Interface mutations in a minibinder designed against an alphaproteobacterial metallophosphoesterase

A phenylalanine in a surface loop, beside an alanine-rich helix, marked the site on the target, a metallophosphoesterase from Alphaproteobacteria. All structures and binding effects described here were computed, and none was measured.

Target sequence: MPQTWFTSDTHFGHANVIEYSNRPFVDIQAHDEALIAAWNARVANSDEIWHLGDFALGLDATALARVFRRLHGRKHLIVGNHDAKAVLRLPWSSPPRQMHEIIVEGRRVVLCHYAMRSWRRIHKGAVHLYGHTHGTIPGTRHSEDAGVDAWDYAPVILSDLLTRMAVNTRIEDELVSASASTSV

Starting binder sequence: MKSVEEMNKKELQKFIRKLVKQVEKLGNKELDKDILELVKKGGPSPKAIEAVAKKVEKEYKKNKGNPKKRGYVAILILIMILLKILLKKS

Predicted structure:
């Protein structure tokens, strides 16, 4: 049975991200190869993977295409702020989108590169996955950073994301406000 | 830049040594020594490669999911892949 995976902010080819995000790699070769290895160790060719943006920066078209071809799975992009036209033109398994809703194992999942304060069907158990923050913004009860900086530089499955969300202490403002309203 | 699948045995061994040096302050000294002995000039036997790969896998399982070891875990995964490639070329 195919699995659905999530990742974000891989920044393939972006040597400066190593310092900016304090990634524990000595150079861009070690960085990119470690991320490819971690992805392919988990993601099967028949699996789905949603990349929540900032896929690559600083690679020419040939190098970019090579990285993409080496990565297993049916790959989908939610567009990040650093995703140039060359990234958008890669053969993604669906058109790149700014925001999207999917259903995974019966759960509605709202996808955006940015962390959202509120999203459609939050009161009905929909969860939100994001990137951009490089693991620096703690998740909430129903939202979580899916990026490599938060997940051992590897893709993550929804059940692991839900497990982490369940122990997050911050509750979304919309849910807090609704609870206070009904308690009167 | 040449992908790890395109590397010859000497290039793989050099890359493995670089990765071990990257994690030497974070990792397991005995495992580091075993890996470095394995990738010395002269090429390791398939049995020696398999033995060290099992030790790397054990270290990976011990450390996966630990937020303080995220970089170490990522490098262990890469080393496991490089050892598998080295085994195929042996």
């Amino acid at each position: 049975m195919p699995q659905t995976w999530f990742t974000s902010d891989t920044h393939f080819g972006h040597a400066n991200v190593i310092e900016y995000s304090n990634r524990p790699f000595v150079d861009i070769q070690a960085h990119d190869e470690a991320l490819i290895a971690a992805w392919n160790a988990r993601v099967a060719n028949s699996d789905e993977i949603w990349h929540l943006g900032d896929f690559a920066l600083g690679l020419d078209a040939t190098a970019l295409a090579r990285v993409f071809r080496r990565l297993h799975g049916r790959k989908h992009l939610i567009v990040g702020n650093h995703d140039a036209k060359a990234v958008l033109r890669l053969p993604w398994s669906s058109p790149p989108r700014q925001m999207h809703e999917i259903i995974v194992e019966g759960r509605r999942v709202v996808l955006c590169h940015y962390a959202m304060r509120s999203w459609r069907r939050i009161h009905k158990g929909a969860v939100h996955l994001y990137g951009h923050t490089h693991g620096t913004i703690p998740g909430t009860r129903h939202s979580e950073d899916a990026g490599v900086d938060a997940w051992d530089y590897a893709p993550v499955i929804l059940s692991d994301l839900l497990t982490r969300m369940a122990v997050n202490t911050r509750i979304e403002d919309e849910l807090v406000s609704a609870s206070a309203s009904t308690s009167v | 830049m040449k992908s790890v699948e395109e590397m010859n045995k000497k290039e793989l061994q050099k890359f493995i040594r670089k990765l071990v040096k990257q994690v030497e302050k974070l990792g397991n000294k005995e495992l580091d020594k075993d890996i470095l002995e394995l990738v010395k000039k002269g090429g390791p036997s398939p049995k020696a490669i398999e033995a060290v790969a099992k030790k790397v896998e054990k270290e990976y399982k011990k450390n996966k999911g630990n937020p303080k070891k995220r970089g170490y875990v990522a490098i262990l995964i890469l080393i496991m892949i490089l050892l598998k490639i080295l085994l195929k070329k042996s």

In the starting model, helices 1 and 4 of the 90-residue binder covered that phenylalanine, F25, and the adjoining target helix, while helix 4 also reached target D152 and Y153. Both chains had an arginine at position 70. Mutations always refer to the binder, and each mutant was made from, and compared with, the best design so far.

The L78→Q form of the binder was predicted to grip the target far less tightly. In helix 4, L78 had rested against target E33, A34 and A37, whereas the mutant could not be placed reliably on the target. A polar amide was probably a poor partner for the alanine methyl groups.

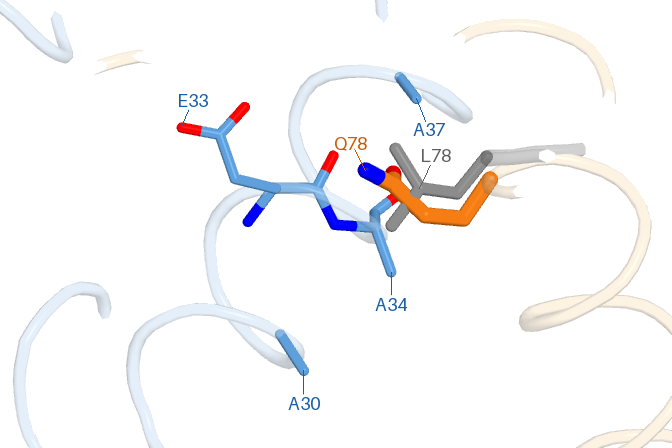
L78→Q, with the old side chain in gray, the new one in orange and target A30, E33, A34 and A37 in blue. The close-ups each come from a single predicted structure, whose polar contacts are dashed; the text goes by what most predictions agree on, which may be fewer bonds.

When S3→A + F15→Q + K18→Y was made, predicted binding was much poorer. Binder S3, in the N-terminal loop, had touched target R70. In helix 1, F15 had covered target Q29, A30 and E33, while K18 had met target V26, formed a salt bridge with D27 and hydrogen-bonded to Q29. No convincing complex remained, and the loss could not be assigned to any one mutation.

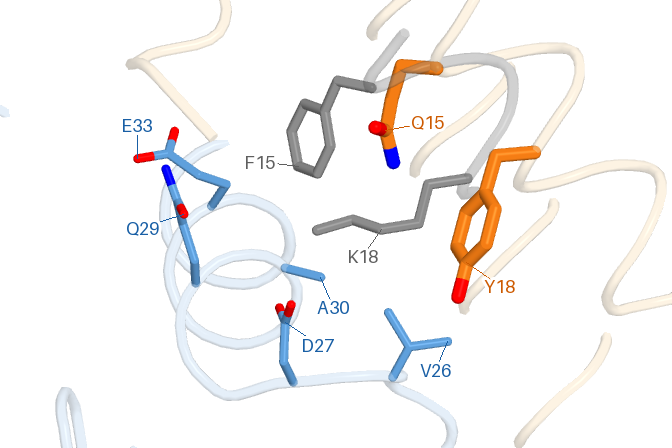
K18→Y and F15→Q with target V26, D27, Q29, A30 and E33.

Engineered into the starting design, F15→L greatly loosened modelled binding. The contacts of the ring with target Q29, A30 and E33 gave way to an uncertain placement of the binder. Because leucine is also hydrophobic, the result suggested that the size or flat face of phenylalanine mattered.

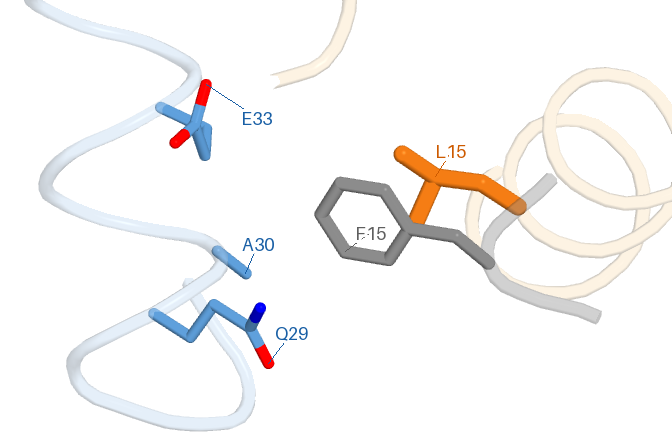
F15→L with target Q29, A30 and E33.

F15→R + K18→R + Y60→W appeared highly detrimental to predicted binding. No dependable binding mode emerged. Arginine kept the charge with which binder K18 had paired with target D27, and Y60 in helix 3 had only grazed target R42. Replacing the ring over target A30 with a charged group was therefore a plausible cause, although it was not isolated.

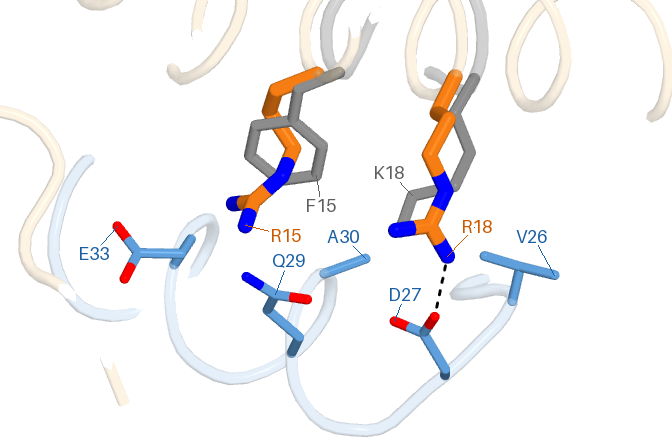
F15→R and K18→R with target V26, D27, Q29, A30 and E33.

With I75→V, affinity for the target was expected to decrease. Both side chains reached from helix 4 to target F25, so the contacts alone did not explain the difference. Valine, shorter by a carbon, may have covered the ring less fully.

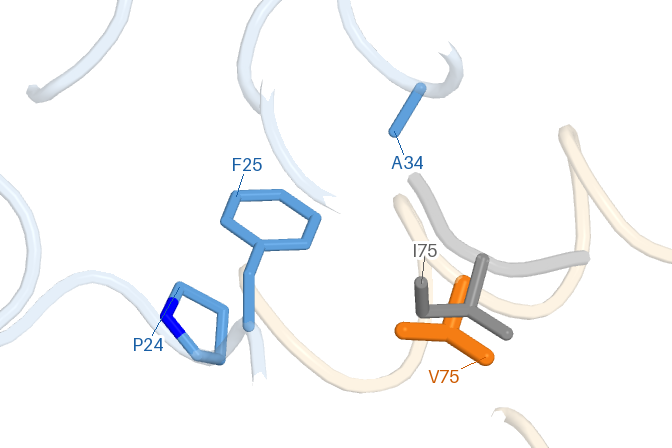
I75→V with target P24, F25 and A34.

The I77→K form held the target much less tightly in the prediction. The isoleucine in helix 4 had lain against target A37 and A38, and with lysine the binder had no well-defined position. This small nonpolar patch probably offered nothing to compensate a partly buried charge.

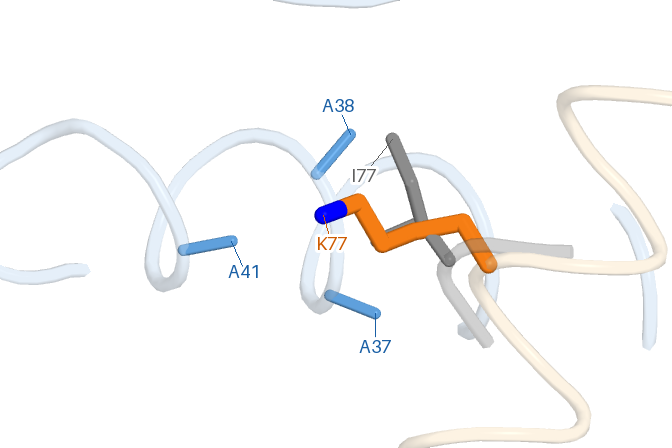
I77→K with target A37, A38 and A41.

When V4→A was made, computed binding was poorer. Valine in the N-terminal loop had leaned on target E33, whereas alanine only brushed target E33 and R70. A lone methyl group seemed too small to maintain that packing.

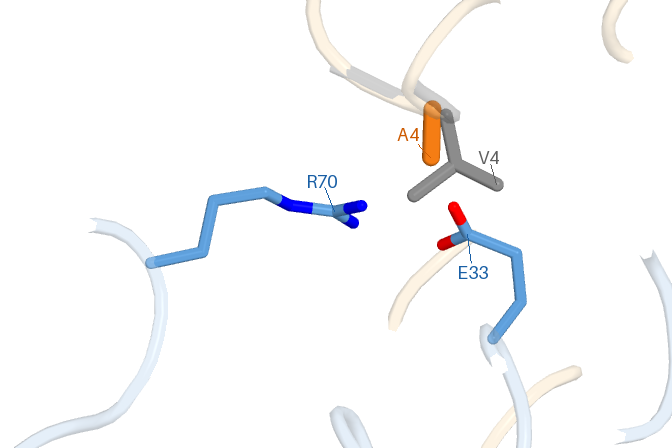
V4→A with target E33 and R70.

Introduced into the starting design, M1→S + S3→P + K61→E tightened predicted binding. Binder P3 lay against target R66 as well as R70, S1 retained only a faint version of the methionine's contact with target Q29, and position 61 in helix 3 had no persistent target contact before or after. Proline may have added packing and stiffened the loop, but its contribution was not separated from the others. All three mutations were carried forward.

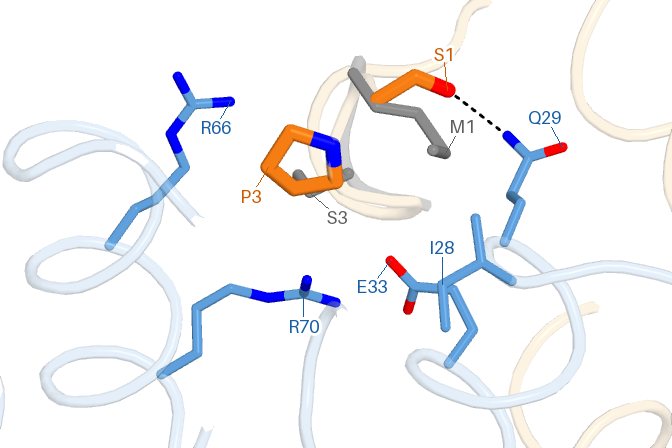
S3→P and M1→S with target I28, Q29, E33, R66 and R70.

I77→V appeared beneficial to modelled binding. Isoleucine, by this stage, rested on target A37, and valine did the same, so the contacts left the gain unexplained. Together with the lysine result, it suggested that a compact nonpolar side chain fitted best. This mutant became the best design so far.

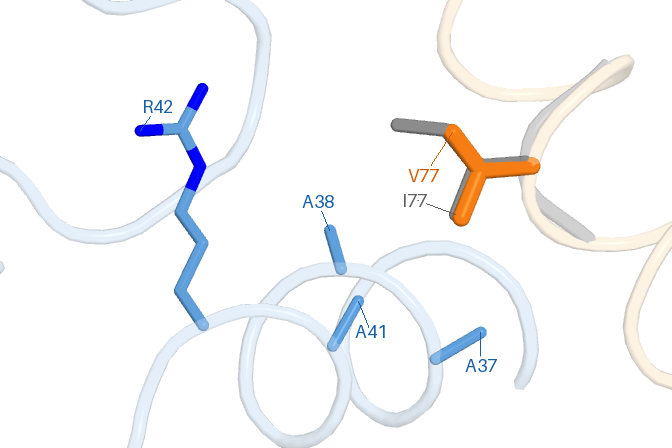
I77→V with target A37, A38, A41 and R42.

With P3→Q + E5→I + F15→A, affinity was predicted to fall sharply. The mutations removed the proline against target R66 and R70, the loop glutamate that formed a salt bridge with target R70, and the ring over target Q29, A30 and E33. Any of these losses could have contributed to the absence of a credible complex.

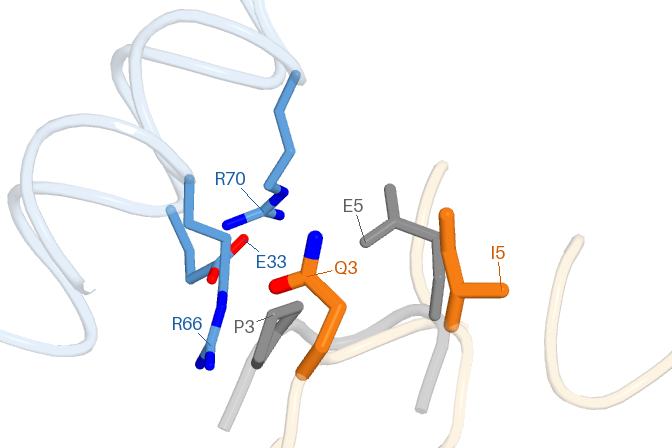
P3→Q and E5→I, overlaid on the earlier design's pose, with target E33, R66 and R70.

The M7→F + F15→L + I75→F form was computed to grip the target far less tightly. Binder M7, in the N-terminal loop, had scarcely reached target Q29, and I75 had sat against target F25. The mutant's position on the target was unresolved. F15→L had produced the same result alone in the starting design, so little could be inferred about the new phenylalanines.

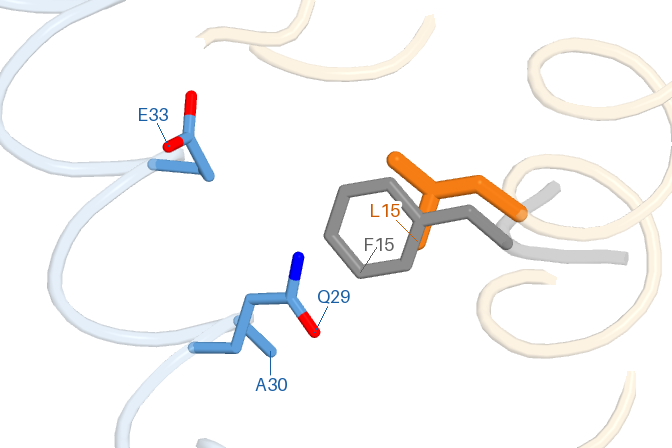
F15→L beside target Q29, A30 and E33.

When I81→K was made, predicted binding was much better. Isoleucine in helix 4 had only skimmed target A37, whereas lysine settled against it, and binder R70 regained the contact with target Y153 seen in the starting model. The lysine's methylene chain may have supplied packing while its charged tip stayed solvated. However, binder K81 lay near target R70 and binder E5 now lay near target E33, both pairings of like charges, so the contacts only partly explained the gain. The mutation was carried forward.

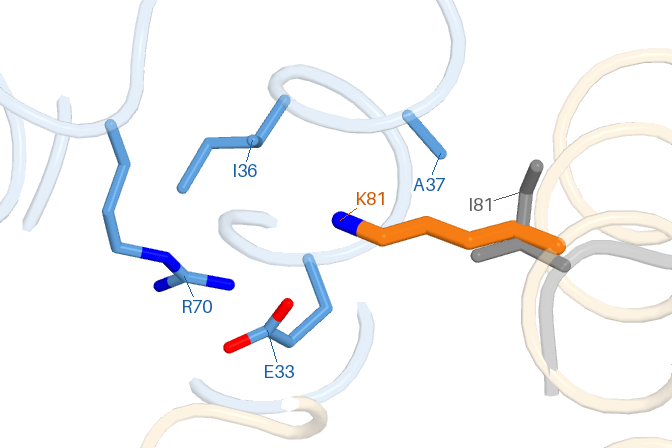
I81→K with target E33, I36, A37 and R70.

Engineered into the best design so far, R70→K roughly preserved modelled binding. In binder helix 4, lysine kept the hydrogen bond to the backbone of target D149 and the packing against D152 and Y153. It gave up the contact with target A150 and the salt bridge with D152, but also avoided the like charge of target R164. These effects may have cancelled, and arginine was retained.

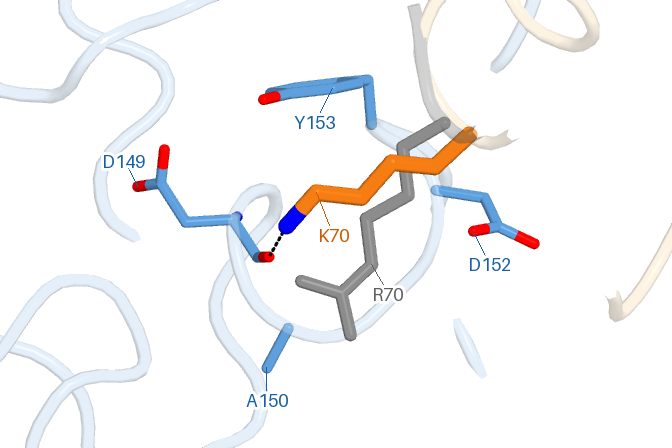
Binder R70→K with target D149, A150, D152 and Y153.

L78→F appeared strongly detrimental to computed binding. Phenylalanine still met target E33 and A34 but lost A37. Elsewhere, binder K18 lost its hydrogen bond to target Q29, binder Q22 its hydrogen bond to the backbone of target V26, and binder R70 its contact with target Y153. The bulkier ring probably shifted the binder away from a close fit.

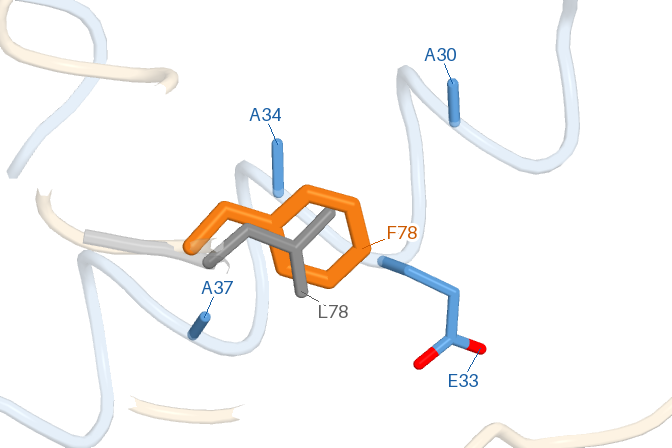
L78→F with target A30, E33, A34 and A37.

With P3→L + F15→L + I75→V, affinity was expected to decrease greatly. The earlier contacts, from binder P3 to target R66 and R70, from F15 to the target helix and from I75 to target F25, gave way to no trustworthy arrangement. F15→L and I75→V had each been unfavorable alone, leaving the effect of P3→L unknown.

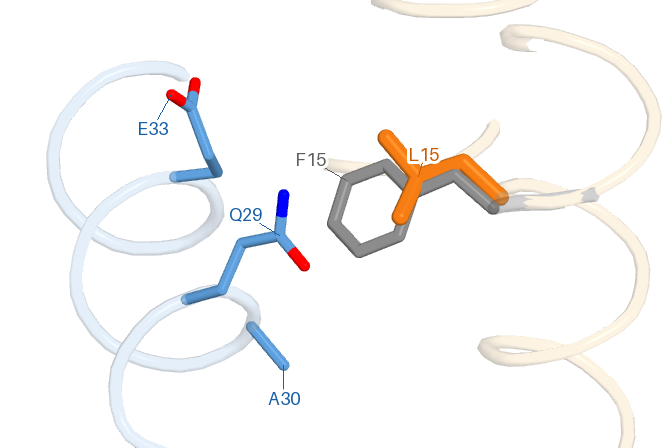
F15→L, overlaid on the earlier design's pose, with target Q29, A30 and E33.

The E5→P form was predicted to hold the target much less tightly. Glutamate had formed a salt bridge with target R70 despite lying near target E33, and the mutant could not be positioned with confidence. Loss of the charge pair, distortion of the loop by proline, or both could have been responsible.

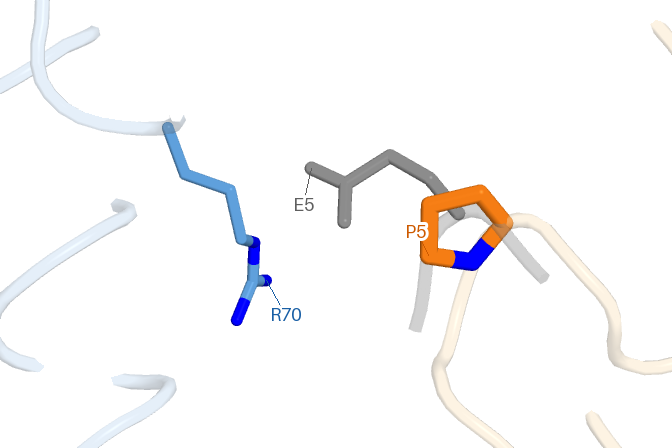
E5→P, overlaid on the earlier design's pose, with target R70.

When Q22→L was made, modelled binding was far poorer. From helix 1, glutamine had hydrogen-bonded to the backbone of target P24 and V26 while lying against F25 and V26. Leucine, similar in size but unable to form those bonds, yielded no clear binding mode. The amide probably anchored the binder to this loop.

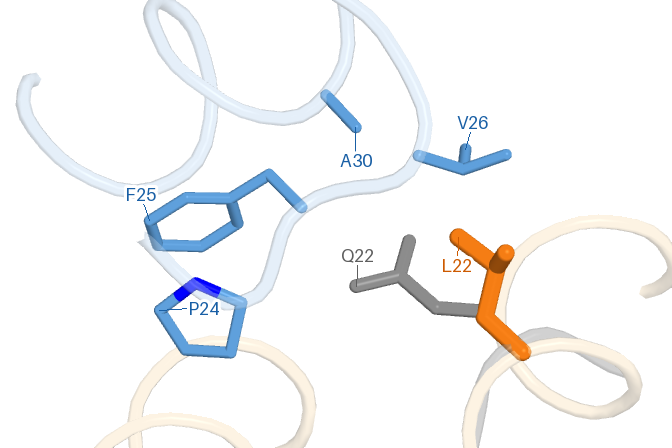
Q22→L, overlaid on the earlier design's pose, with target P24, F25, V26 and A30.

Introduced into the best design so far, L19→M + G65→N + I75→K greatly loosened predicted binding. In helix 1, M19 made fuller contact with target A30 than leucine had. However, N65 lost the backbone hydrogen bond from the loop glycine to target D152, K75 no longer engaged target F25, and binder R70 left target Y153. Placing a charge where isoleucine had covered the ring was a plausible cause, but the loop change may also have mattered.

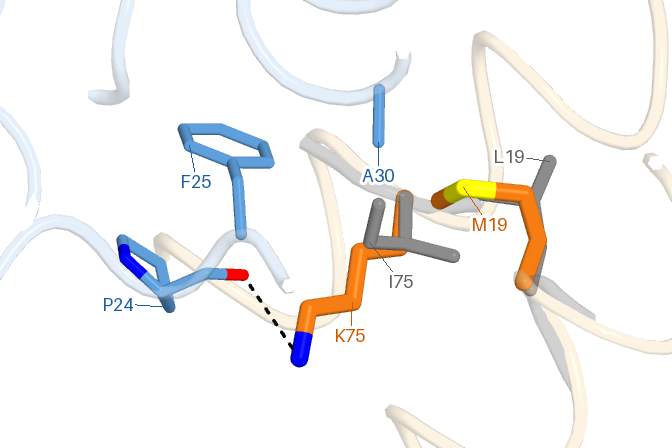
I75→K and L19→M with target P24, F25 and A30.

The best design overall carried M1→S + S3→P + K61→E + I77→V + I81→K. It was predicted to bind far better than the starting design, and its interface was modelled with confidence.

Final binder sequence: SKPVEEMNKKELQKFIRKLVKQVEKLGNKELDKDILELVKKGGPSPKAIEAVAKKVEKEYEKNKGNPKKRGYVAILVLIMKLLKILLKKS

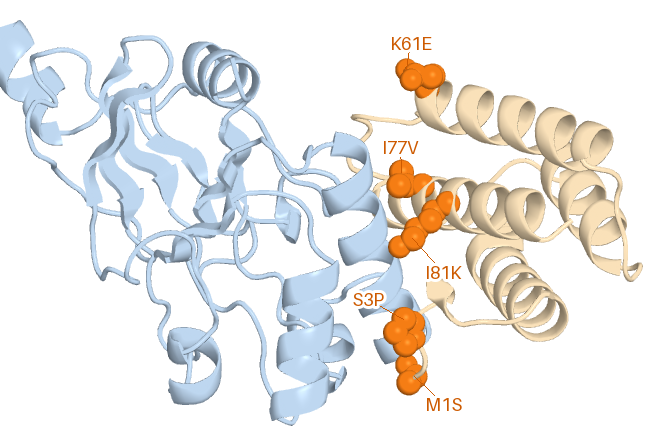
The whole final complex, with the target in pale blue, the binder in pale orange and side chains that differ from the start as orange spheres.

Taken together, the predictions favored closely sized nonpolar side chains against target F25 and the alanine-rich helix: phenylalanine at binder position 15, isoleucine at 75, valine at 77 and leucine at 78. Around these, they favored glutamine at 22 for the target's loop backbone, lysine at 81 against target A37, and either arginine or lysine at 70 near target D149 and D152. The N-terminal loop did best with valine at 4 and glutamate at 5, while proline at 3 was supported only as part of a combination. Binder K18, Y60 and G65 supplied polar contacts in the final model but were never varied alone. The changes to avoid, according to the predictions, were removing the ring at 15 or the amide at 22, shortening the side chain at 4 or 75, and placing proline at 5, lysine at 77, or a polar or bulkier residue at 78.